The target was a helix-hairpin-helix motif-containing protein from Gammaproteobacteria.

Target sequence: MQGIRFNKLSILLCTLLLTFIATSQLHANGLRDAAQNRISIAQQSAERINVNTASAEQLAALPGIGPSRAEAIIALRNEKGSFTNTNELQQIRGIGAATAARLEPLISF

Starting nanobody binder, numbered sequentially along the chain: QVQLQESGGGLVQAGGSLRLSCAASGNTSSIKSTGWYRQAPGKEREFVAGIYSGGSTYYADSVKGRFTISRDNAKNTVYLQMNSLKPEDTAVYYCAVALRYGGYDEDEYDYWGQGTQVTVSS

Modelled complex:
């Protein structure tokens, strides 16, 4: 009984796991799209760049910024103390309202 | 309006030193940054070093540890101390100023000096 139980239990658990995985895949296509969207939003939020602590390299990776403008952001940050909102970045030459709007979801303070 | 005059260029042996000066006149209180650029014959002008009005400095990788930018506000003058000079540092050196915060690309600067020649012999 015990030897049959261990072998048959392992086979049963493997078959239950395989059938569970298969049925989950059929249901998961719609839920997977929604979950992937929520994971992407959470990852984006967790990876927002804090402009008051970010390195020049992190700032340069932002759209419309690049290495040259990243140095200007750091210089202005040092002179004013800190940024409090995205509109303050428009003091940087070449950062207009459109660029500031593109940056808004990617940065924090 | 801002006018700039570079000085301090010349001929120096490799390993030597020079100090360039960029004297500003006119509306100097509006200056937000001053940069040094250089252009060797047949090459595009390239950034060397910059200083912002609050004192933050930055350098091209090719000159880090050898060149130092500084400012004397009483004289409205920015200096570029160039040490350990190499033949590849031979160029005309230009200073430029910006009246707004910006990066160090050439189109960020509003006024330029006429340039001073630096020649480093081997």
């Amino acid at each position: 009984m015990q030897g049959i139980r261990f072998n048959k239990l392992s086979i049963l658990l493997c078959t239950l796991l395989l059938t569970f995985i298969a049925t989950s895949q059929l249901h998961a296509n719609g839920l997977r799209d929604a979950a992937q969207n929520r994971i992407s939003i959470a990852q984006q939020s967790a990876e927002r760049i804090n402009v008051n602590t970010a390195s020049a390299e992190q700032l340069a990776a932002l759209p419309g910024i690049g290495p040259s403008r990243a140095e200007a952001i750091i210089a202005l940050r040092n002179e004013k103390g800190s940024f409090t909102n995205t509109n303050e970045l428009q003091q940087i030459r070449g950062i207009g309202a459109a660029t500031a709007a593109r940056l808004e979801p990617l940065i924090s303070f | 309006q801002v006018q700039l005059q570079e000085s301090g260029g010349g001929l120096v042996q490799a390993g030597g030193s020079l100090r360039l000066s960029c004297a500003a006149s006119g509306n100097t209180s509006s200056i937000k940054s001053t940069g040094w650029y250089r252009q060797a014959p047949g090459k595009e002008r390239e950034f060397v070093a910059g200083i912002y009005s609050g004192g933050s400095t930055y350098y091209a990788d090719s000159v880090k540890g050898r060149f130092t930018i500084s400012r004397d506000n009483a004289k409205n003058t920015v200096y570029l101390q160039m040490n350990s000079l190499k033949p590849e540092d031979t160029a005309v050196y230009y200073c430029a100023v910006a009246l707004r915060y910006g990066g160090y690309d050439e189109d960020e600067y509003d006024y330029w000096g006429q340039g001073t020649q630096v020649t480093v012999s081997s």

All structures and binding outcomes described here were computed rather than measured.

As for the first mutant, Y52->W in the binder's CDR2, predicted binding ended up far better. The tyrosine had packed against target A72 and A75, and the tryptophan kept both while reaching E71. Binder D105 also gained a hydrogen bond to target S68. The broader ring probably covered more of this helix, whose small alanines leave room for bulk. This mutant became the parent sequence.

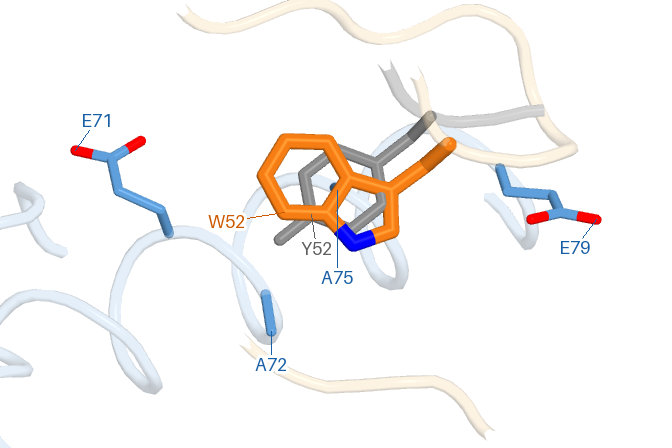
Y52->W beside target E71, A72, A75 and E79, with the old side chain gray, the new one orange and target residues blue. Each close-up shows one of several predicted models, with close polar atoms joined by dashes; the discussion ignores those that don't recur across predictions.

Modeling suggested that, upon E108->D in CDR3, the binder gained affinity. The glutamate had made a backbone hydrogen bond with target R93, whereas the aspartate only grazed S68 and R93. Meanwhile, binder Y104 gained packing against target P67. Shortening the side chain while keeping its charge may have let the loop settle more favorably. The parent sequence now carried both Y52->W and E108->D.

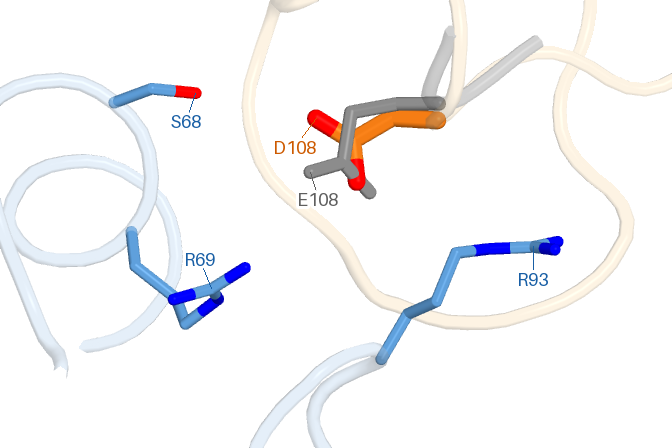
E108->D with target S68, R69 and R93.

With R100->L in CDR3, predicted affinity fell sharply relative to the parent sequence. The arginine had hydrogen-bonded to the backbone of target Q90 and lain against R93. Leucine is shorter and has no side-chain donor, which may explain why no reliable binding arrangement emerged. R100 was kept.

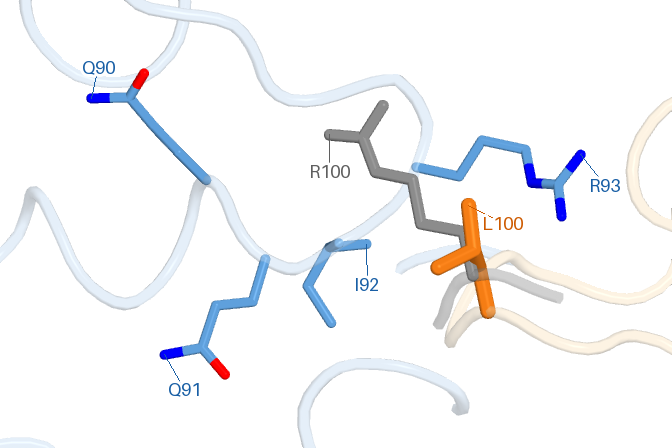
R100->L with target Q90, Q91, I92 and R93.

Following Y101->W in CDR3, computed binding was essentially unaltered. The tyrosine had packed against target A75, L76, E79 and I92 and hydrogen-bonded to E79. Tryptophan gave up that bond and the I92 contact, but added packing on A72 and a hydrogen bond to its backbone. The main-chain bond to target R93 survived. The exchanges apparently balanced, and the parent sequence kept its tyrosine.

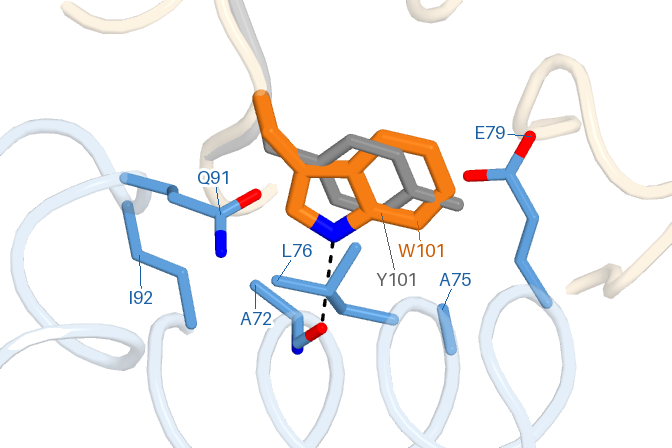
Y101->W with target A72, A75, L76, E79, Q91 and I92.

Against the target, the R100->W mutant was predicted to perform worse than the parent sequence and was set aside. Tryptophan still lay against target R93 but lost the hydrogen bond to the Q90 backbone. A flat ring can stack on arginine, perhaps explaining why it cost less than leucine, yet neither replacement matched the original long, polar side chain.

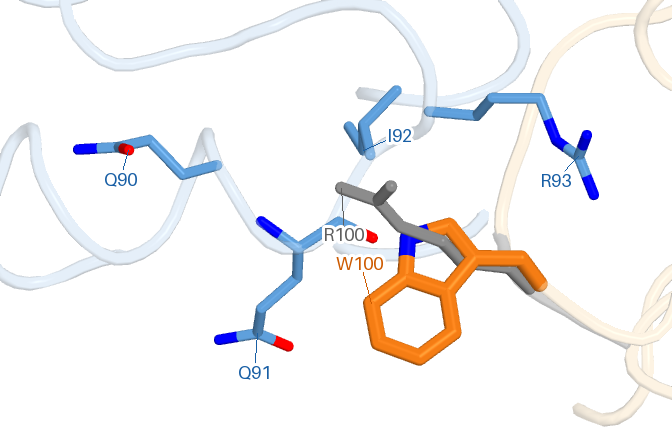
R100->W with target Q90, Q91, I92 and R93.

As for D110->N in CDR3, the binder ended up with far worse predicted binding and no dependable pose. The aspartate had formed a salt bridge with target R93. Asparagine is nearly the same size but neutral, so the result pointed to the charge itself as the important feature. D110 stayed.

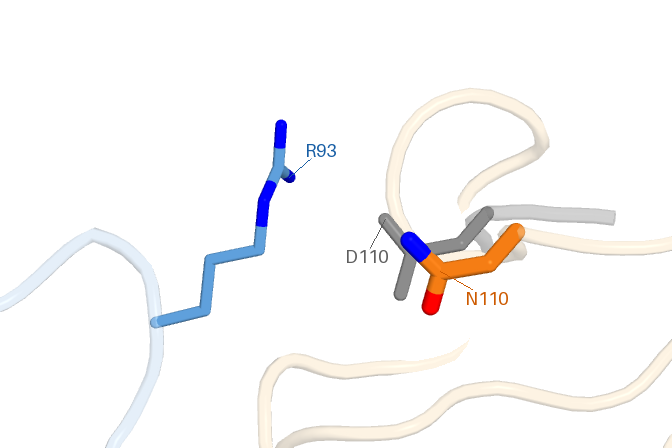
D110->N with target R93.

Modeling suggested that, upon G103->P in CDR3, the binder lost much of its affinity, and the complex could not be placed with confidence. The glycine had only brushed target S68 and A72. Proline restricts the backbone and removes its amide hydrogen, so it may have disrupted the loop's shape. The mutation was dropped.

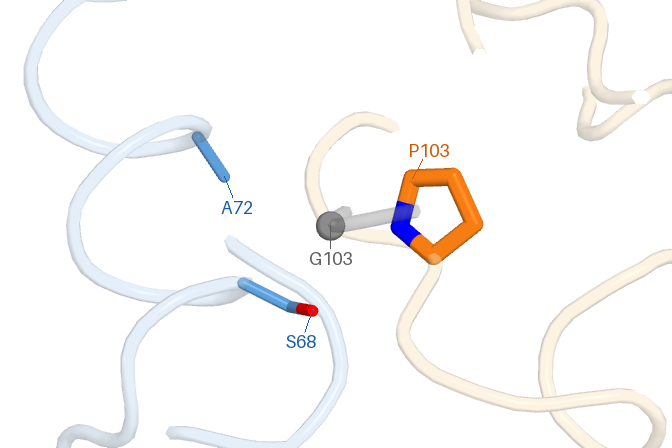
G103->P with target S68 and A72.

With Y104->R in CDR3, expected affinity decreased greatly, and no trustworthy pose was found. The tyrosine had rested on target P67, S68 and E71, with a backbone hydrogen bond to S68. Although arginine could in principle pair with E71, it was probably a poor substitute for an aromatic face against this helix end. Y104 remained.

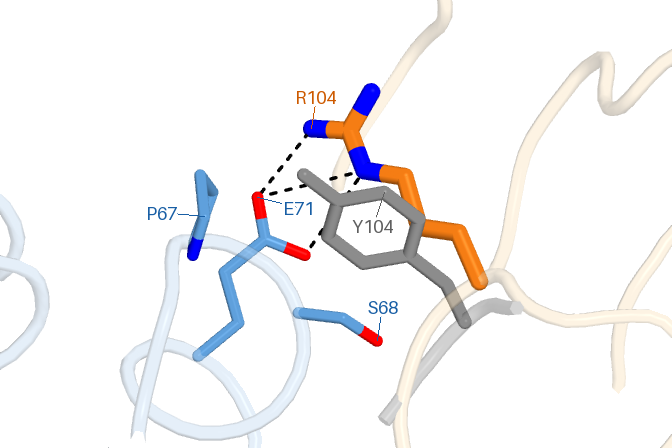
Y104->R with target P67, S68 and E71.

Following G102->D in CDR3, predicted binding was strongly reduced. The glycine had sat lightly against target A72, I92 and R93, while the mutant had no convincing pose. Aspartate may have forced both bulk and charge into a close approach beside nonpolar residues. It was not carried forward.

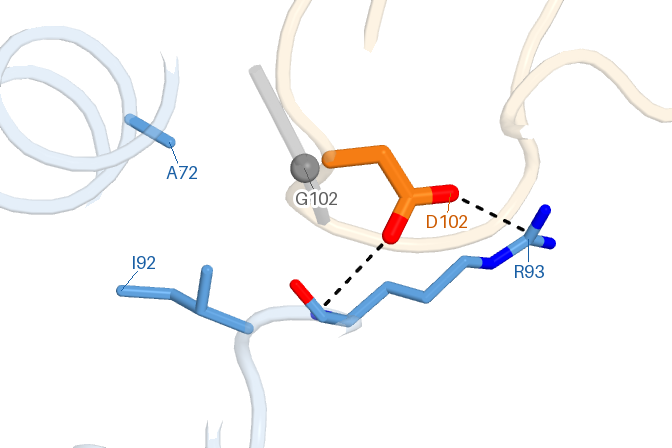
G102->D with target A72, I92 and R93.

The G102->E mutant was predicted to perform far worse than the parent sequence and was discarded. It too lacked a reliable pose, despite glutamate's longer reach and the nearby positive charge of target R93. The two acids together suggested a need for glycine's small size or flexibility, although no neutral replacement was tested.

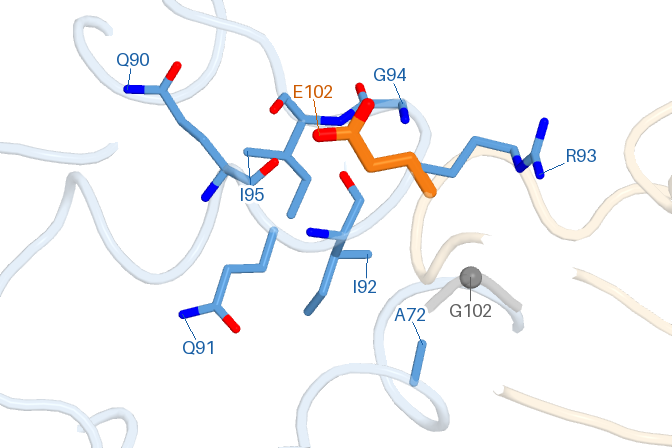
G102->E laid onto the parent's pose, with target A72, Q90, Q91, I92, R93, G94 and I95.

As for G103->E, modeled binding ended up much worse, with no well-defined complex. Glutamate allows more backbone freedom than proline, so proline's rigidity could not be the whole story at this position. The gap beside target S68 and A72 may simply have been too narrow for a side chain. The glycine was retained.

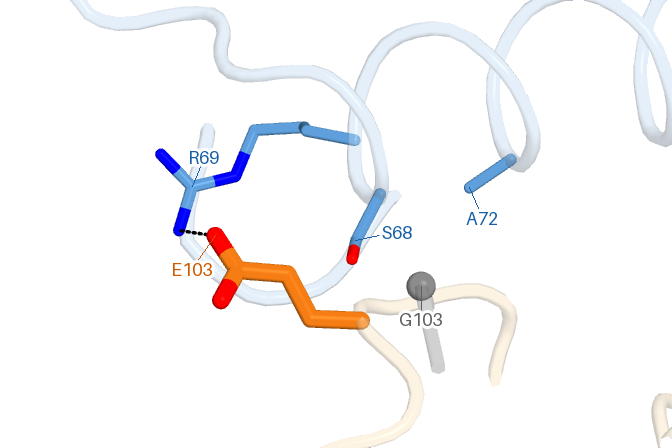
G103->E with target S68, R69 and A72.

Modeling suggested that, upon S56->D in CDR2, the binder lost a great deal of affinity. Like the serine, the aspartate packed on target A75 and hydrogen-bonded to N78, and it added packing on N78. Binder G54, however, lost its backbone hydrogen bond to target E79. These modest changes hardly explained so large a drop, but a negative charge near a helix bearing E71 and E79 may have been unfavorable. S56 was kept.

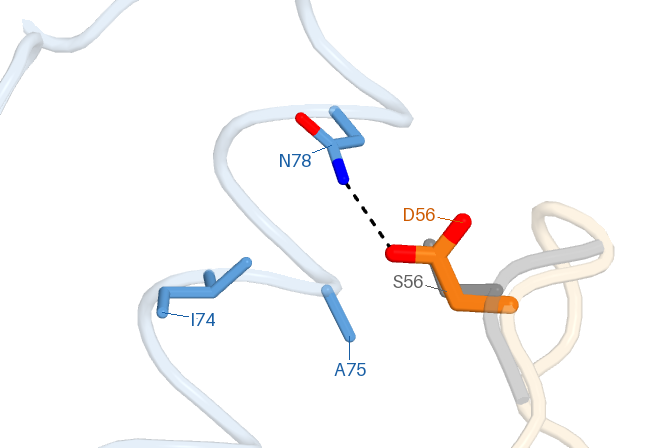
S56->D with target I74, A75 and N78.

With D108->R in CDR3, computed affinity fell far below that of the parent sequence, and the pose became uncertain. The aspartate had made only glancing contact with target S68 and R93, but electrostatics can act without close packing. Both acids had been accommodated here, whereas arginine plausibly repelled target R93 and R69. D108 stayed.

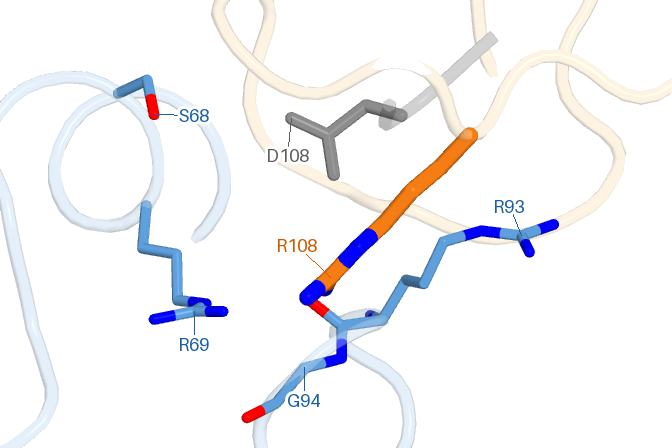
D108->R with target S68, R69, R93 and G94.

Following D105->S in CDR3, predicted binding was greatly reduced, leaving no credible pose. The aspartate had hydrogen-bonded to target S68. Serine can also form hydrogen bonds, but it is shorter and uncharged, so the carboxylate's reach or charge probably mattered. The parent sequence was unchanged.

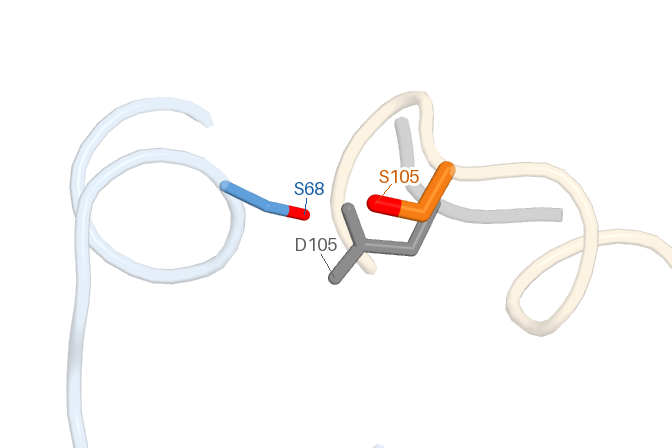
D105->S with target S68.

Against the target, the G54->H mutant in CDR2 was predicted to perform far worse than the parent sequence. Histidine packed on target A75 and N78, but the glycine's backbone bond to E79 disappeared. Binder S53 also lost its bond to E79, S56 its packing on A75, and Y58 its packing on E71. Binder D107 and D108 gained backbone hydrogen bonds with target R93, while binder R100 came close to that residue's like charge. The added bulk seemed to have shifted CDR2 on the helix, and the mutation was dropped.

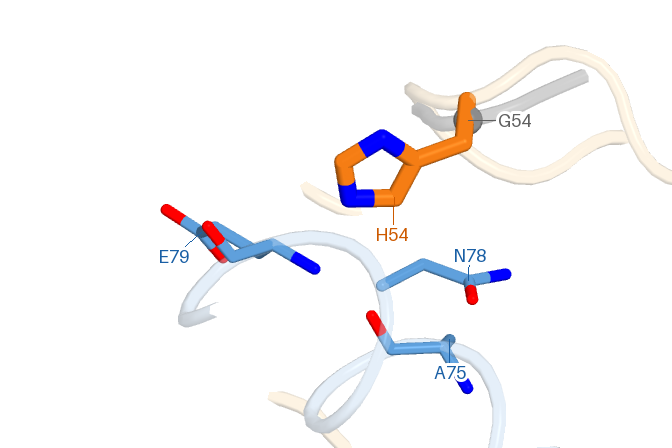
G54->H with target A75, N78 and E79, the old binder laid onto the new pose.

As for Y101->V, the binder was predicted to bind about as well as before. Valine kept only the packing on target L76 and the main-chain bond to R93. Binder W52 lost its packing on target E71 and A72, and binder G54 its bond to E79, while D108 gained packing and a backbone bond with R93. Tyrosine, tryptophan and valine all shared the L76 contact and the main-chain bond, suggesting that these mattered more than a ring. Y101 was retained.

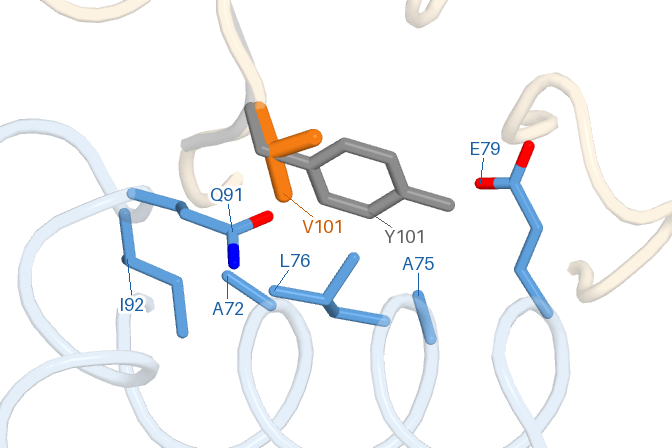
Y101->V with target A72, A75, L76, E79, Q91 and I92.

Modeling suggested that, upon G103->H, the binder lost much of its affinity, again without a dependable pose. Histidine replaced a glycine that had scarcely touched target S68 and A72. With proline, glutamate and histidine all faring poorly, the likeliest common cause was a lack of room or a backbone shape that needed glycine. The mutation was not kept.

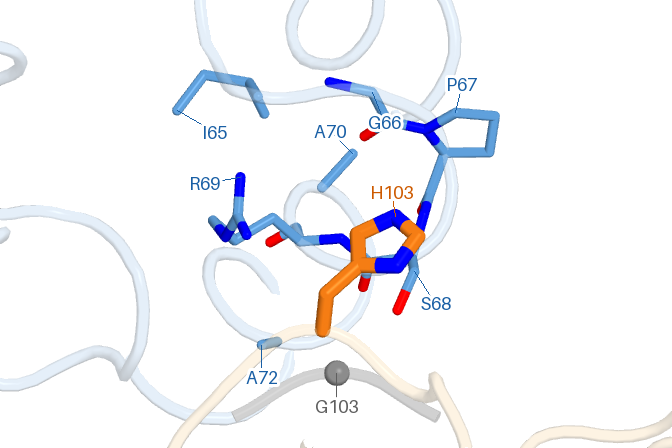
G103->H laid onto the parent's pose, with target I65, G66, P67, S68, R69, A70 and A72.

The best design overall carried Y52->W and E108->D. It was predicted to bind far better than the starting nanobody, with a confidently modeled interface.

Final sequence: QVQLQESGGGLVQAGGSLRLSCAASGNTSSIKSTGWYRQAPGKEREFVAGIWSGGSTYYADSVKGRFTISRDNAKNTVYLQMNSLKPEDTAVYYCAVALRYGGYDEDDYDYWGQGTQVTVSS

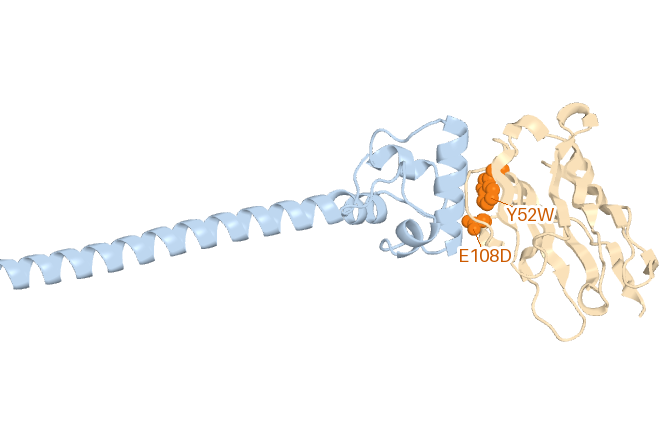
The final complex, with the target pale blue, the binder pale orange and the side chains that differ from the start as orange spheres.

The predictions favored a binder that covered the target's helical face from P67 to E79 while holding the loop at R93. Along the helix, that meant a broad aromatic at binder position 52 over target E71, A72 and A75, and tyrosine at 104 against P67, S68 and E71. Binder Y58 added packing on E71, while the small residues S53, G54 and S56 supplied hydrogen bonds to E79 and N78. Position 101 accepted varied hydrophobic side chains, all touching target L76 and keeping the main-chain bond to R93.

Among the binder's charged positions, the predictions favored aspartate at 110 to pair with target R93, aspartate at 105 to bond with S68, aspartate over glutamate at 108, and arginine at 100 to reach the Q90 backbone. They argued against neutralizing 105 or 110, placing arginine at 104 or 108, putting an acid at 56, and making 100 hydrophobic. They also favored leaving the glycines at 54, 102 and 103 alone, since every replacement tried there carried a large predicted cost.